# Fitting an antibody Fv to a plasmid stabilization protein

An arginine, long and positively charged, stands where a strand gives way to a helix in our target, a plasmid stabilization protein from the Microgenomates group. Every structure and binding verdict here comes from computation, not measurement.

Target (possibly a single domain): MAYKIAYHRRVDKFFAHATQKERERIIKHIETIAQNPFTSYTNLSVLTGTLNGFRLRVGNIRVVYELDTKNQIIYVAKINHRGSIYTR

Starting Fv: VH: QVQLVQSGAEVKKPGASVKVSCKASGYTFTHYEISWVRQAPGQGIEWMGWINTFDGDTNYAQKVQGRVTMTTDRSTSTAYMDLRSLRSDDTAVYYCARGDPGDFFYTRDDYEEGVWGQGTTVTVSS VL: DVVMTQSPLSLPVTLGQPASISCRSSQSYVDVFGDPYLNWFQQRPGQSPRRLIYKVSNRASGVPDRFSGSGSGTDFTLKISRVEAEDVGFYYCMQYVLGRYTFGGGTKVEIK

Co-folded model of the target and the binder:
């Protein structure tokens, strides 16, 4: 039932500059979604223009992920601060 | 079954360049990075860098930055390491090794089987 | 750059007895899952290195269960519960940090 979580390596760079508290909080939210990926969460929205793309809000931080329902994987594509224009 | 086969031993003079090849077989070449390491006589292992075989992106160790170029040829499933401006302390056995998958996503359960080439001895002497 | 320090540099052991090798890193690192990227490699005489342990404590395919790894933070240990003649050679730890790999200086295991 729980989805596997895959992180894009660009995410490692974000966590290298995040505080321990930020890291733990972000990861805990993602893990919660992976346990129940179809549950409604108030800090979660569908990413416009995608079928399986989502944006998760954790304070001032935004997490972009996609669901692969066939293989039961959450692909965490990027993490950035609110209002960031450029992410690689 | 998975194999990395390297080119033969080289003897070079200081100031020359050397290009070592690493031919891969038994797997999809573009799915895994190729790392290069070296081992000087009687010394430990030193990482030199890796190349992403899918897009050609590289990351070089600071000690060899500026003197090394890593490339690939997808049509022959071969990686290359070119080390320029050779010095006597570049004398070593050079190894290629298969690294992380080239898609850049990883899960908690991902692990790769370590596969190393047989090594290429490069001797730099006057 | 990360500095990896192994001890001992030379480890003579009696056949059938345990052996222990320690590895200390100058920098703590964990991936997004909280797992340290700390591997152990074995290099038998005249051979290429091979992976024994990945992510601290996981044995690579085909590695006997007499090999085990442990540790956290900056301190890690490789143990051989009963040394066999084929275990002679060099052992290296390696840490990955944000796209870069660093090997320890190596430990020579030999039968006394």
């Amino acid at each position: 039932m729980a989805y596997k979580i895959a992180y894009h390596r660009r995410v490692d760079k974000f966590f290298a500059h995040a505080t321990q508290k930020e890291r733990e909080r972000i990861i805990k939210h993602i893990e919660t979604i992976a346990q129940n990926p179809f549950t409604s969460y108030t800090n979660l929205s569908v990413l416009t223009g995608t079928l399986n793309g989502f944006r998760l809000r954790v304070g001032n931080i935004r997490v972009v992920y996609e669901l692969d329902t066939k293989n039961q994987i959450i692909y965490v594509a990027k993490i950035n601060h609110r209002g960031s224009i450029y992410t690689r | 079954q998975v194999q990395l086969v390297q080119s033969g031993a080289e003897v070079k003079k200081p100031g020359a360049s050397v290009k070592v090849s690493c031919k891969a077989s038994g797997y999809t070449f573009t799915h895994y990075e190729i790392s290069w390491v070296r081992q000087a006589p009687g010394q430990g292992i030193e990482w030199m860098g890796w190349i992403n075989t899918f897009d050609g992106d590289t990351n070089y160790a600071q000690k060899v930055q500026g003197r090394v170029t890593m490339t690939t040829d997808r049509s022959t499933s071969t990686a290359y390491m070119d080390l320029r401006s050779l010095r006597s302390d570049d004398t070593a056995v050079y190894y290629c090794a298969r690294g992380d998958p080239g898609d850049f996503f990883y899960t908690r359960d991902d692990y790769e089987e370590g596969v190393w080439g047989q090594g290429t001895t490069v001797t730099v002497s006057s | 750059d990360v500095v990896m320090t192994q001890s001992p540099l030379s480890l003579p052991v009696t056949l059938g007895q345990p052996a222990s090798i320690s590895c200390r890193s100058s920098q703590s690192y964990v991936d997004v899952f909280g797992d340290p990227y700390l591997n152990w490699f074995q290099q038998r005489p005249g051979q290429s290195p091979r992976r024994l342990i990945y992510k601290v404590s996981n044995r690579a395919s085909g590695v006997p269960d007499r090999f085990s790894g442990s540790g956290s933070g900056t301190d890690f240990t490789l143990k051989i519960s009963r040394v066999e003649a084929e275990d002679v050679g060099f052992y290296y730890c390696m840490q990955y940090v944000l796209g870069r790999y660093t090997f320890g200086g190596g430990t020579k295991v030999e039968i006394k």

H: and L: mark the binder's heavy and light chains, each numbered sequentially; unprefixed residues belong to the target. Initially, CDR-H3 lies along the strand from Ala6 to that arginine, Arg9, while CDR-L1 and CDR-L3 reach the helices. Each round mutates the baseline, the best design so far.

## Round 1: L:D31N

Judged against the baseline, the L:D31N variant's predicted hold on the target is firmer. In CDR-L1, L:Asp31 makes a backbone hydrogen bond to Arg23; the asparagine only grazes Arg23 and Asp12. L:Val32 gains contact with Ile27, while L:Leu98 loses Ala16. Removing a negative charge near Asp12 may ease repulsion. The mutation is kept.

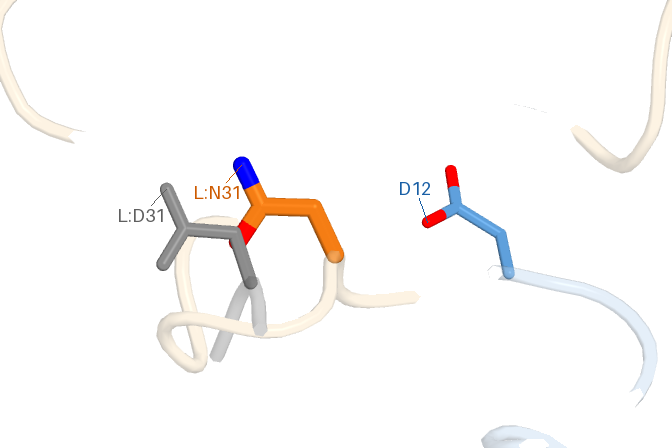
L:D31N beside Asp12, with the old side chain gray, the new one orange and target residues blue. The close-ups each come from a single predicted structure, whose polar contacts are dashed; the text counts only contacts that most of the models share.

## Round 2: H:R108D, L:Y96R and L:L98G

The model suggests that H:R108D, L:Y96R and L:L98G together leave affinity far lower, with no reliable docking. In the baseline, H:Arg108 has no steady contact, L:Tyr96 rests against Arg9, and L:Leu98 against Asp12 and Lys13. Both CDR-L3 contacts change at once, so blame cannot be assigned.

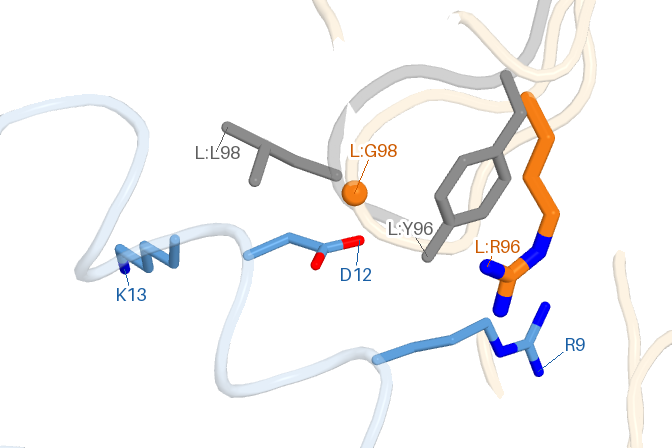
L:L98G and L:Y96R with Arg9, Asp12 and Lys13, overlaid on the earlier pose.

## Round 3: H:F105V

The binder is altered by H:F105V, and its predicted grip is greatly loosened. H:Phe105, in CDR-H3, covers Ala6, Tyr7, His8, Tyr75 and Ala77. The valine variant finds no convincing placement, probably because its short side chain cannot span this patch of two strands.

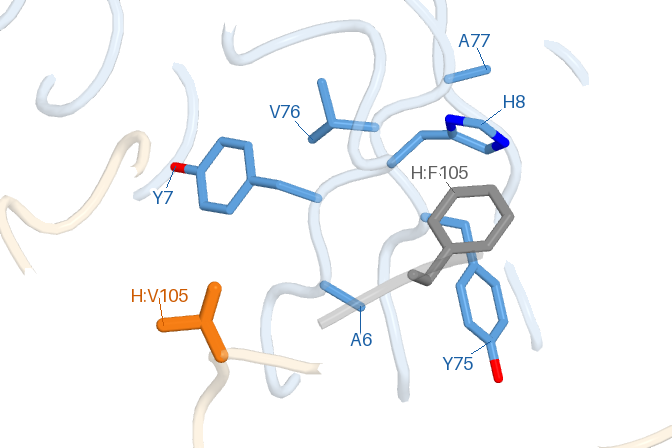
H:F105V with Ala6, Tyr7, His8, Tyr75, Val76 and Ala77, overlaid on the earlier pose.

## Round 4: L:L98G

With L:L98G alone, the binder is expected to bind far less avidly, and its position becomes uncertain. Glycine removes the side chain lying against Asp12 and Lys13 and may make the loop floppier. This mutation could by itself account for round 2.

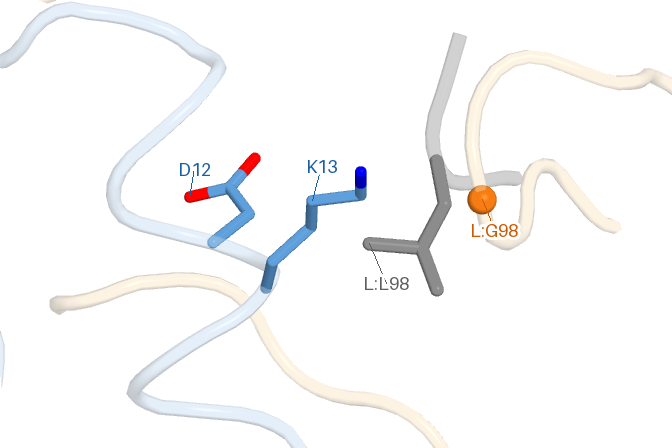
L:L98G beside Asp12 and Lys13.

## Round 5: H:P101S, L:Y37E and L:Y96R

Upon H:P101S, L:Y37E and L:Y96R, the complex is predicted to form far more readily. L:Tyr37, in CDR-L1, only brushes Asp12, whereas L:Glu37 forms a salt bridge with Arg9. L:Arg96 lies against Arg9 as the tyrosine does, despite their like charges. Neither proline nor serine at H:101 makes steady contact. L:Leu98 regains Ala16, and L:Tyr29 loses a hydrogen bond to Asp12.

The salt bridge is a plausible cause, and the glutamate may also offset the crowding of positive charge, but no mutation is isolated. All three enter the baseline.

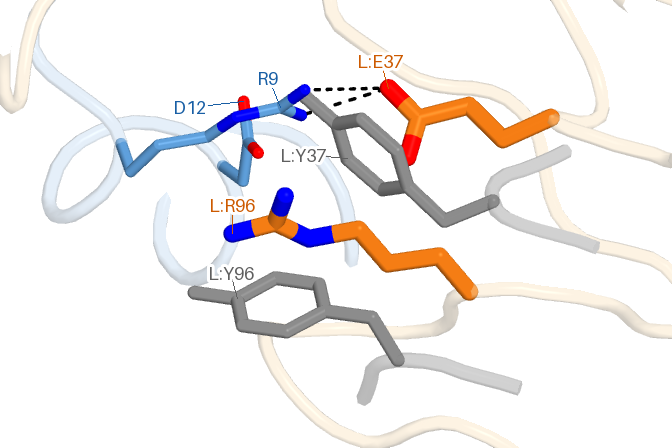
L:Y96R and L:Y37E with Arg9 and Asp12.

## Round 6: H:Y106S, H:T107E and L:R96D

Compared with the new baseline, the variant carrying H:Y106S, H:T107E and L:R96D has a much looser predicted hold and no dependable pose. H:Tyr106 ordinarily touches Tyr7, Arg9 and Asp12, and H:Thr107 touches Lys4 and Ala6. The new acids might seem suited to Lys4 and Arg9, but any benefit is apparently outweighed, perhaps by losing the tyrosine ring.

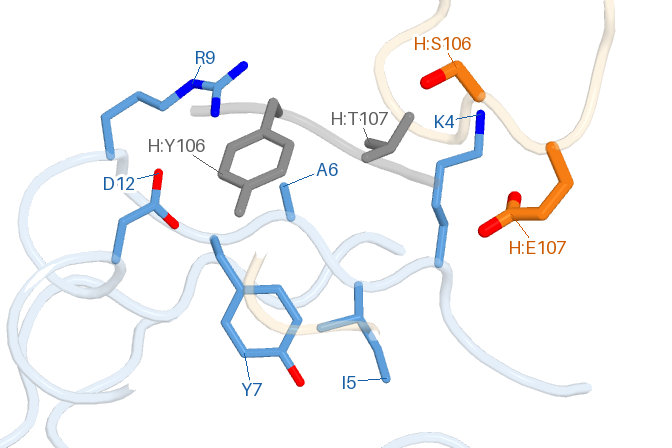
H:T107E and H:Y106S with Lys4 through Tyr7, Arg9 and Asp12, overlaid on the earlier pose.

## Round 7: H:F105Y, H:E113M and L:L98G

The model puts affinity far lower after H:F105Y, H:E113M and L:L98G, and cannot place the binder confidently. Tyrosine adds a hydroxyl to the ring covering the strands, while H:Glu113 has no steady contact to lose. Because L:L98G is already damaging alone, we learn little about the other two.

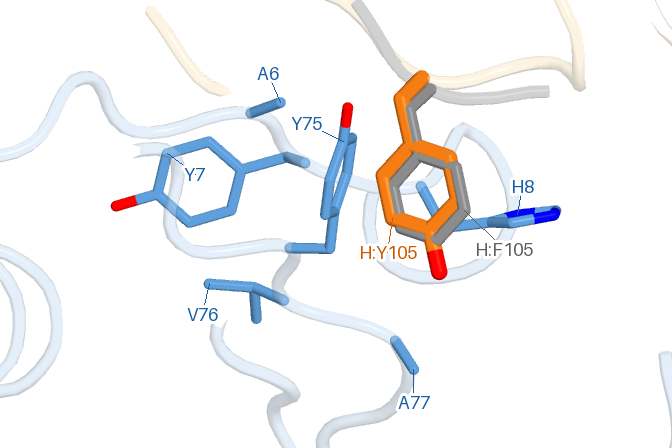
H:F105Y with Ala6, Tyr7, His8, Tyr75, Val76 and Ala77.

## Round 8: L:V30F

The binder receives L:V30F, and its computed grip slackens sharply. Both valine and phenylalanine merely skim Arg23, so the contacts do not explain the result. The bulky ring might disturb the shape of CDR-L1.

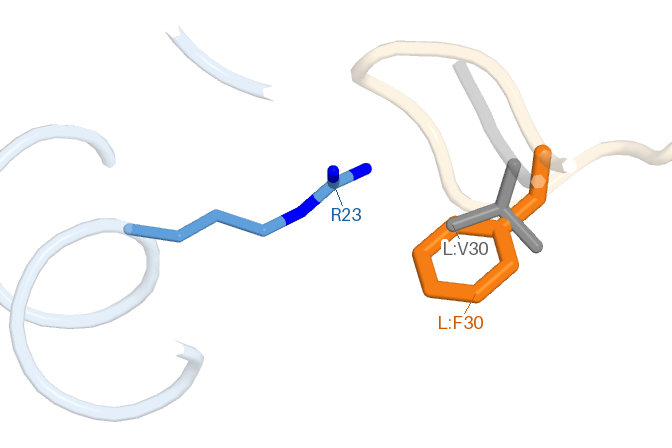
L:V30F beside Arg23.

## Round 9: L:Y29N, L:V32S and L:E37D

With L:Y29N, L:V32S and L:E37D, the binder is predicted to bind much less avidly. L:Asn29 gives up the tyrosine's faint contacts with Asp12 and Ala16. L:Ser32 keeps Tyr7 and Phe15 but loses Ile27 and the backbone hydrogen bond to Arg23. L:Asp37, one carbon shorter than glutamate, no longer bridges to Arg9.

Elsewhere, L:Arg96 leaves Arg9 and L:Leu98 leaves Asp12. A new salt bridge from H:Asp109 to Lys4 and contact between L:Phe33 and Ile5 do not compensate. Shorter reach may matter at all three positions, though their effects cannot be separated.

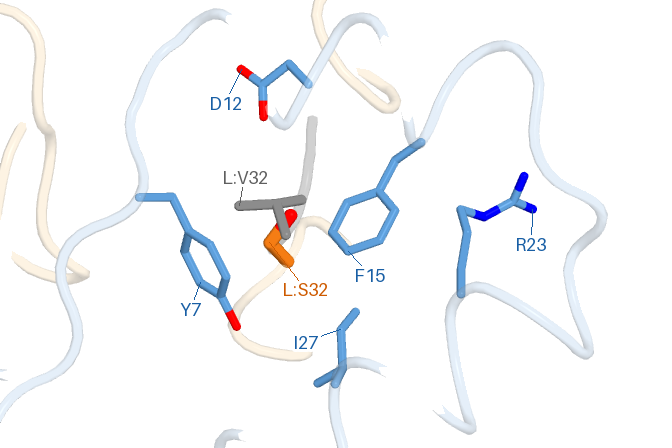
L:V32S with Tyr7, Asp12, Phe15, Arg23 and Ile27.

## Round 10: H:F104T, H:T107I and L:Y29I

Upon H:F104T, H:T107I and L:Y29I, the modelled complex forms far less readily, with no trustworthy arrangement. H:Phe104 normally leans on His8 and bonds backbone to backbone with Arg9. Threonine removes that ring, while the isoleucines replace polar groups near Lys4 and Asp12. Any of these could contribute.

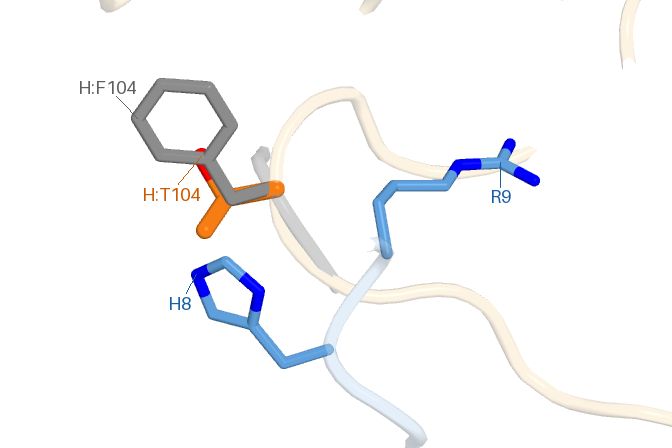
H:F104T beside His8 and Arg9.

## Round 11: H:Y106E

Measured against the baseline by prediction, the H:Y106E variant's hold is far looser, and its docking is unresolved. H:Tyr106 pairs its backbone with Tyr7, nestles against Tyr7, Arg9 and Asp12, and hydrogen-bonds to Asp12. Glutamate lacks the ring and may repel Asp12. An acid near Arg9 is therefore no guarantee of improvement.

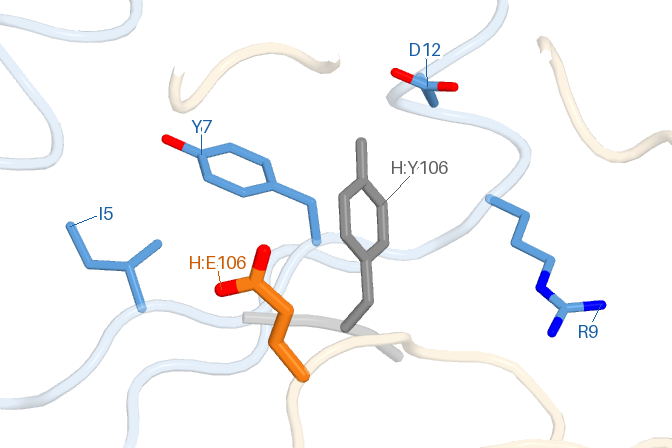
H:Y106E with Ile5, Tyr7, Arg9 and Asp12.

## Round 12: H:F105L, L:Y29V and L:V32S

The model suggests that H:F105L, L:Y29V and L:V32S leave affinity far lower, with no settled binding position. Leucine is hydrophobic but lacks phenylalanine's flat face for the strands, and the other mutations shrink side chains facing the helices. This agrees with rounds 3 and 9 without identifying a culprit.

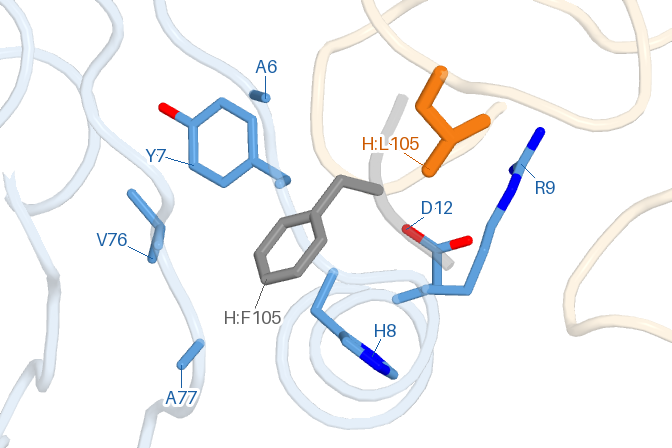
H:F105L with Ala6 through Arg9, Asp12, Val76 and Ala77, overlaid on the earlier pose.

## Round 13: L:E37R

The binder is changed by L:E37R, which greatly loosens its predicted grip and leaves no credible pose. The salt-bridge partner of Arg9 becomes another positive charge, with L:Arg96 already close by. Repulsion is the likely explanation, supporting a role for the glutamate in round 5.

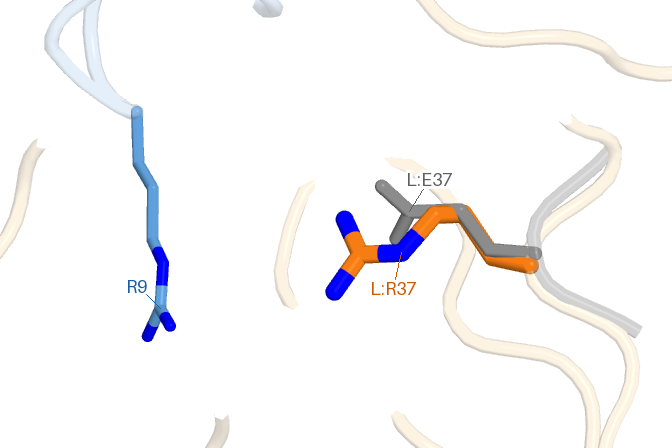
L:E37R beside Arg9.

## Round 14: L:L98M

With L:L98M, the binder may well bind far less avidly, according to the model. Leucine touches Asp12, Lys13 and Ala16; methionine retains only Ala16. Both are hydrophobic, so leucine's branched shape seems to matter.

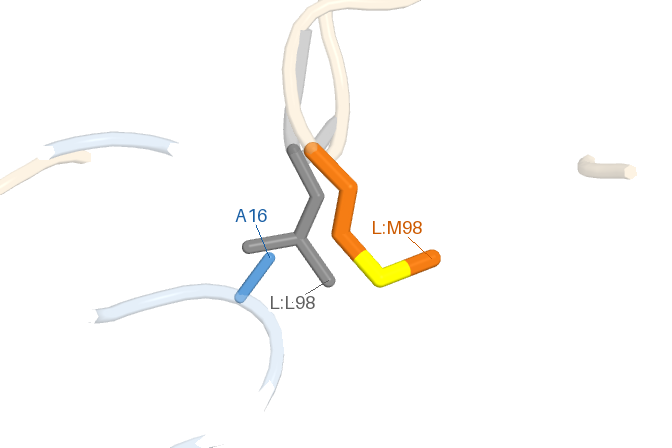
L:L98M beside Ala16, with the old binder overlaid on the new pose.

## Round 15: L:L98N

Upon L:L98N, the complex is expected to form much less readily. Asparagine also keeps only Ala16, and L:Val32 loses its backbone hydrogen bond to Arg23. Asparagine resembles leucine in outline but is polar, suggesting that this position needs both shape and hydrophobicity.

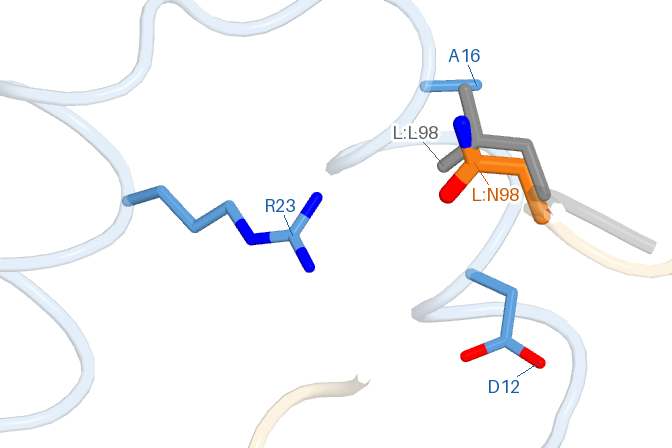
L:L98N with Asp12, Ala16 and Arg23, with the old binder overlaid on the new pose.

## What this target wants

The best design comes from round 5 and carries L:D31N, H:P101S, L:Y37E and L:Y96R. Its predicted binding far exceeds that of the starting Fv, though confidence in the interface is moderate.

Final Fv: VH: QVQLVQSGAEVKKPGASVKVSCKASGYTFTHYEISWVRQAPGQGIEWMGWINTFDGDTNYAQKVQGRVTMTTDRSTSTAYMDLRSLRSDDTAVYYCARGDSGDFFYTRDDYEEGVWGQGTTVTVSS VL: DVVMTQSPLSLPVTLGQPASISCRSSQSYVNVFGDPELNWFQQRPGQSPRRLIYKVSNRASGVPDRFSGSGSGTDFTLKISRVEAEDVGFYYCMQRVLGRYTFGGGTKVEIK

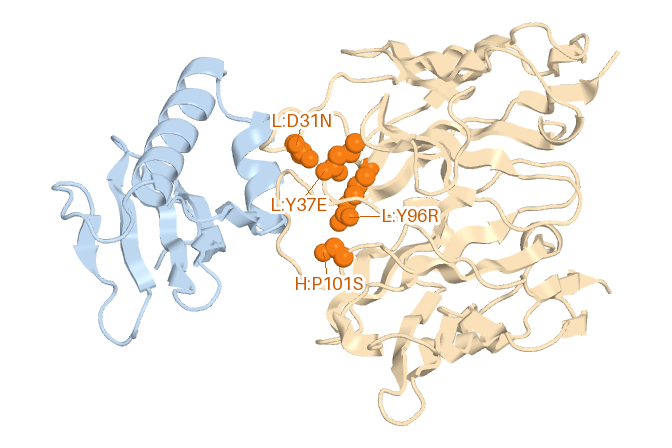
The final complex, with the target pale blue, the binder pale orange and side chains that differ from the start as orange spheres.

Along the strands, the predictions favor an aromatic stretch of CDR-H3: H:Phe105 covering the patch from Ala6 to Ala77, and H:Tyr106 reaching Asp12. H:Phe104 and H:Thr107 flank them, although neither is tested alone.

At Arg9, they favor glutamate at L:37, with L:Arg96 tolerated alongside. Against the helices, they favor branched, nonpolar leucine at L:98 and neutral asparagine at L:31, whose backbone bonds to Arg23 in the final model. L:Val32 and L:Phe33 add hydrophobic contact around Tyr7.

The predictions argue against shrinking H:Phe105, placing an acid at H:106 or a positive charge at L:37, adding bulk at L:30, and exchanging L:Leu98 even for a similar side chain.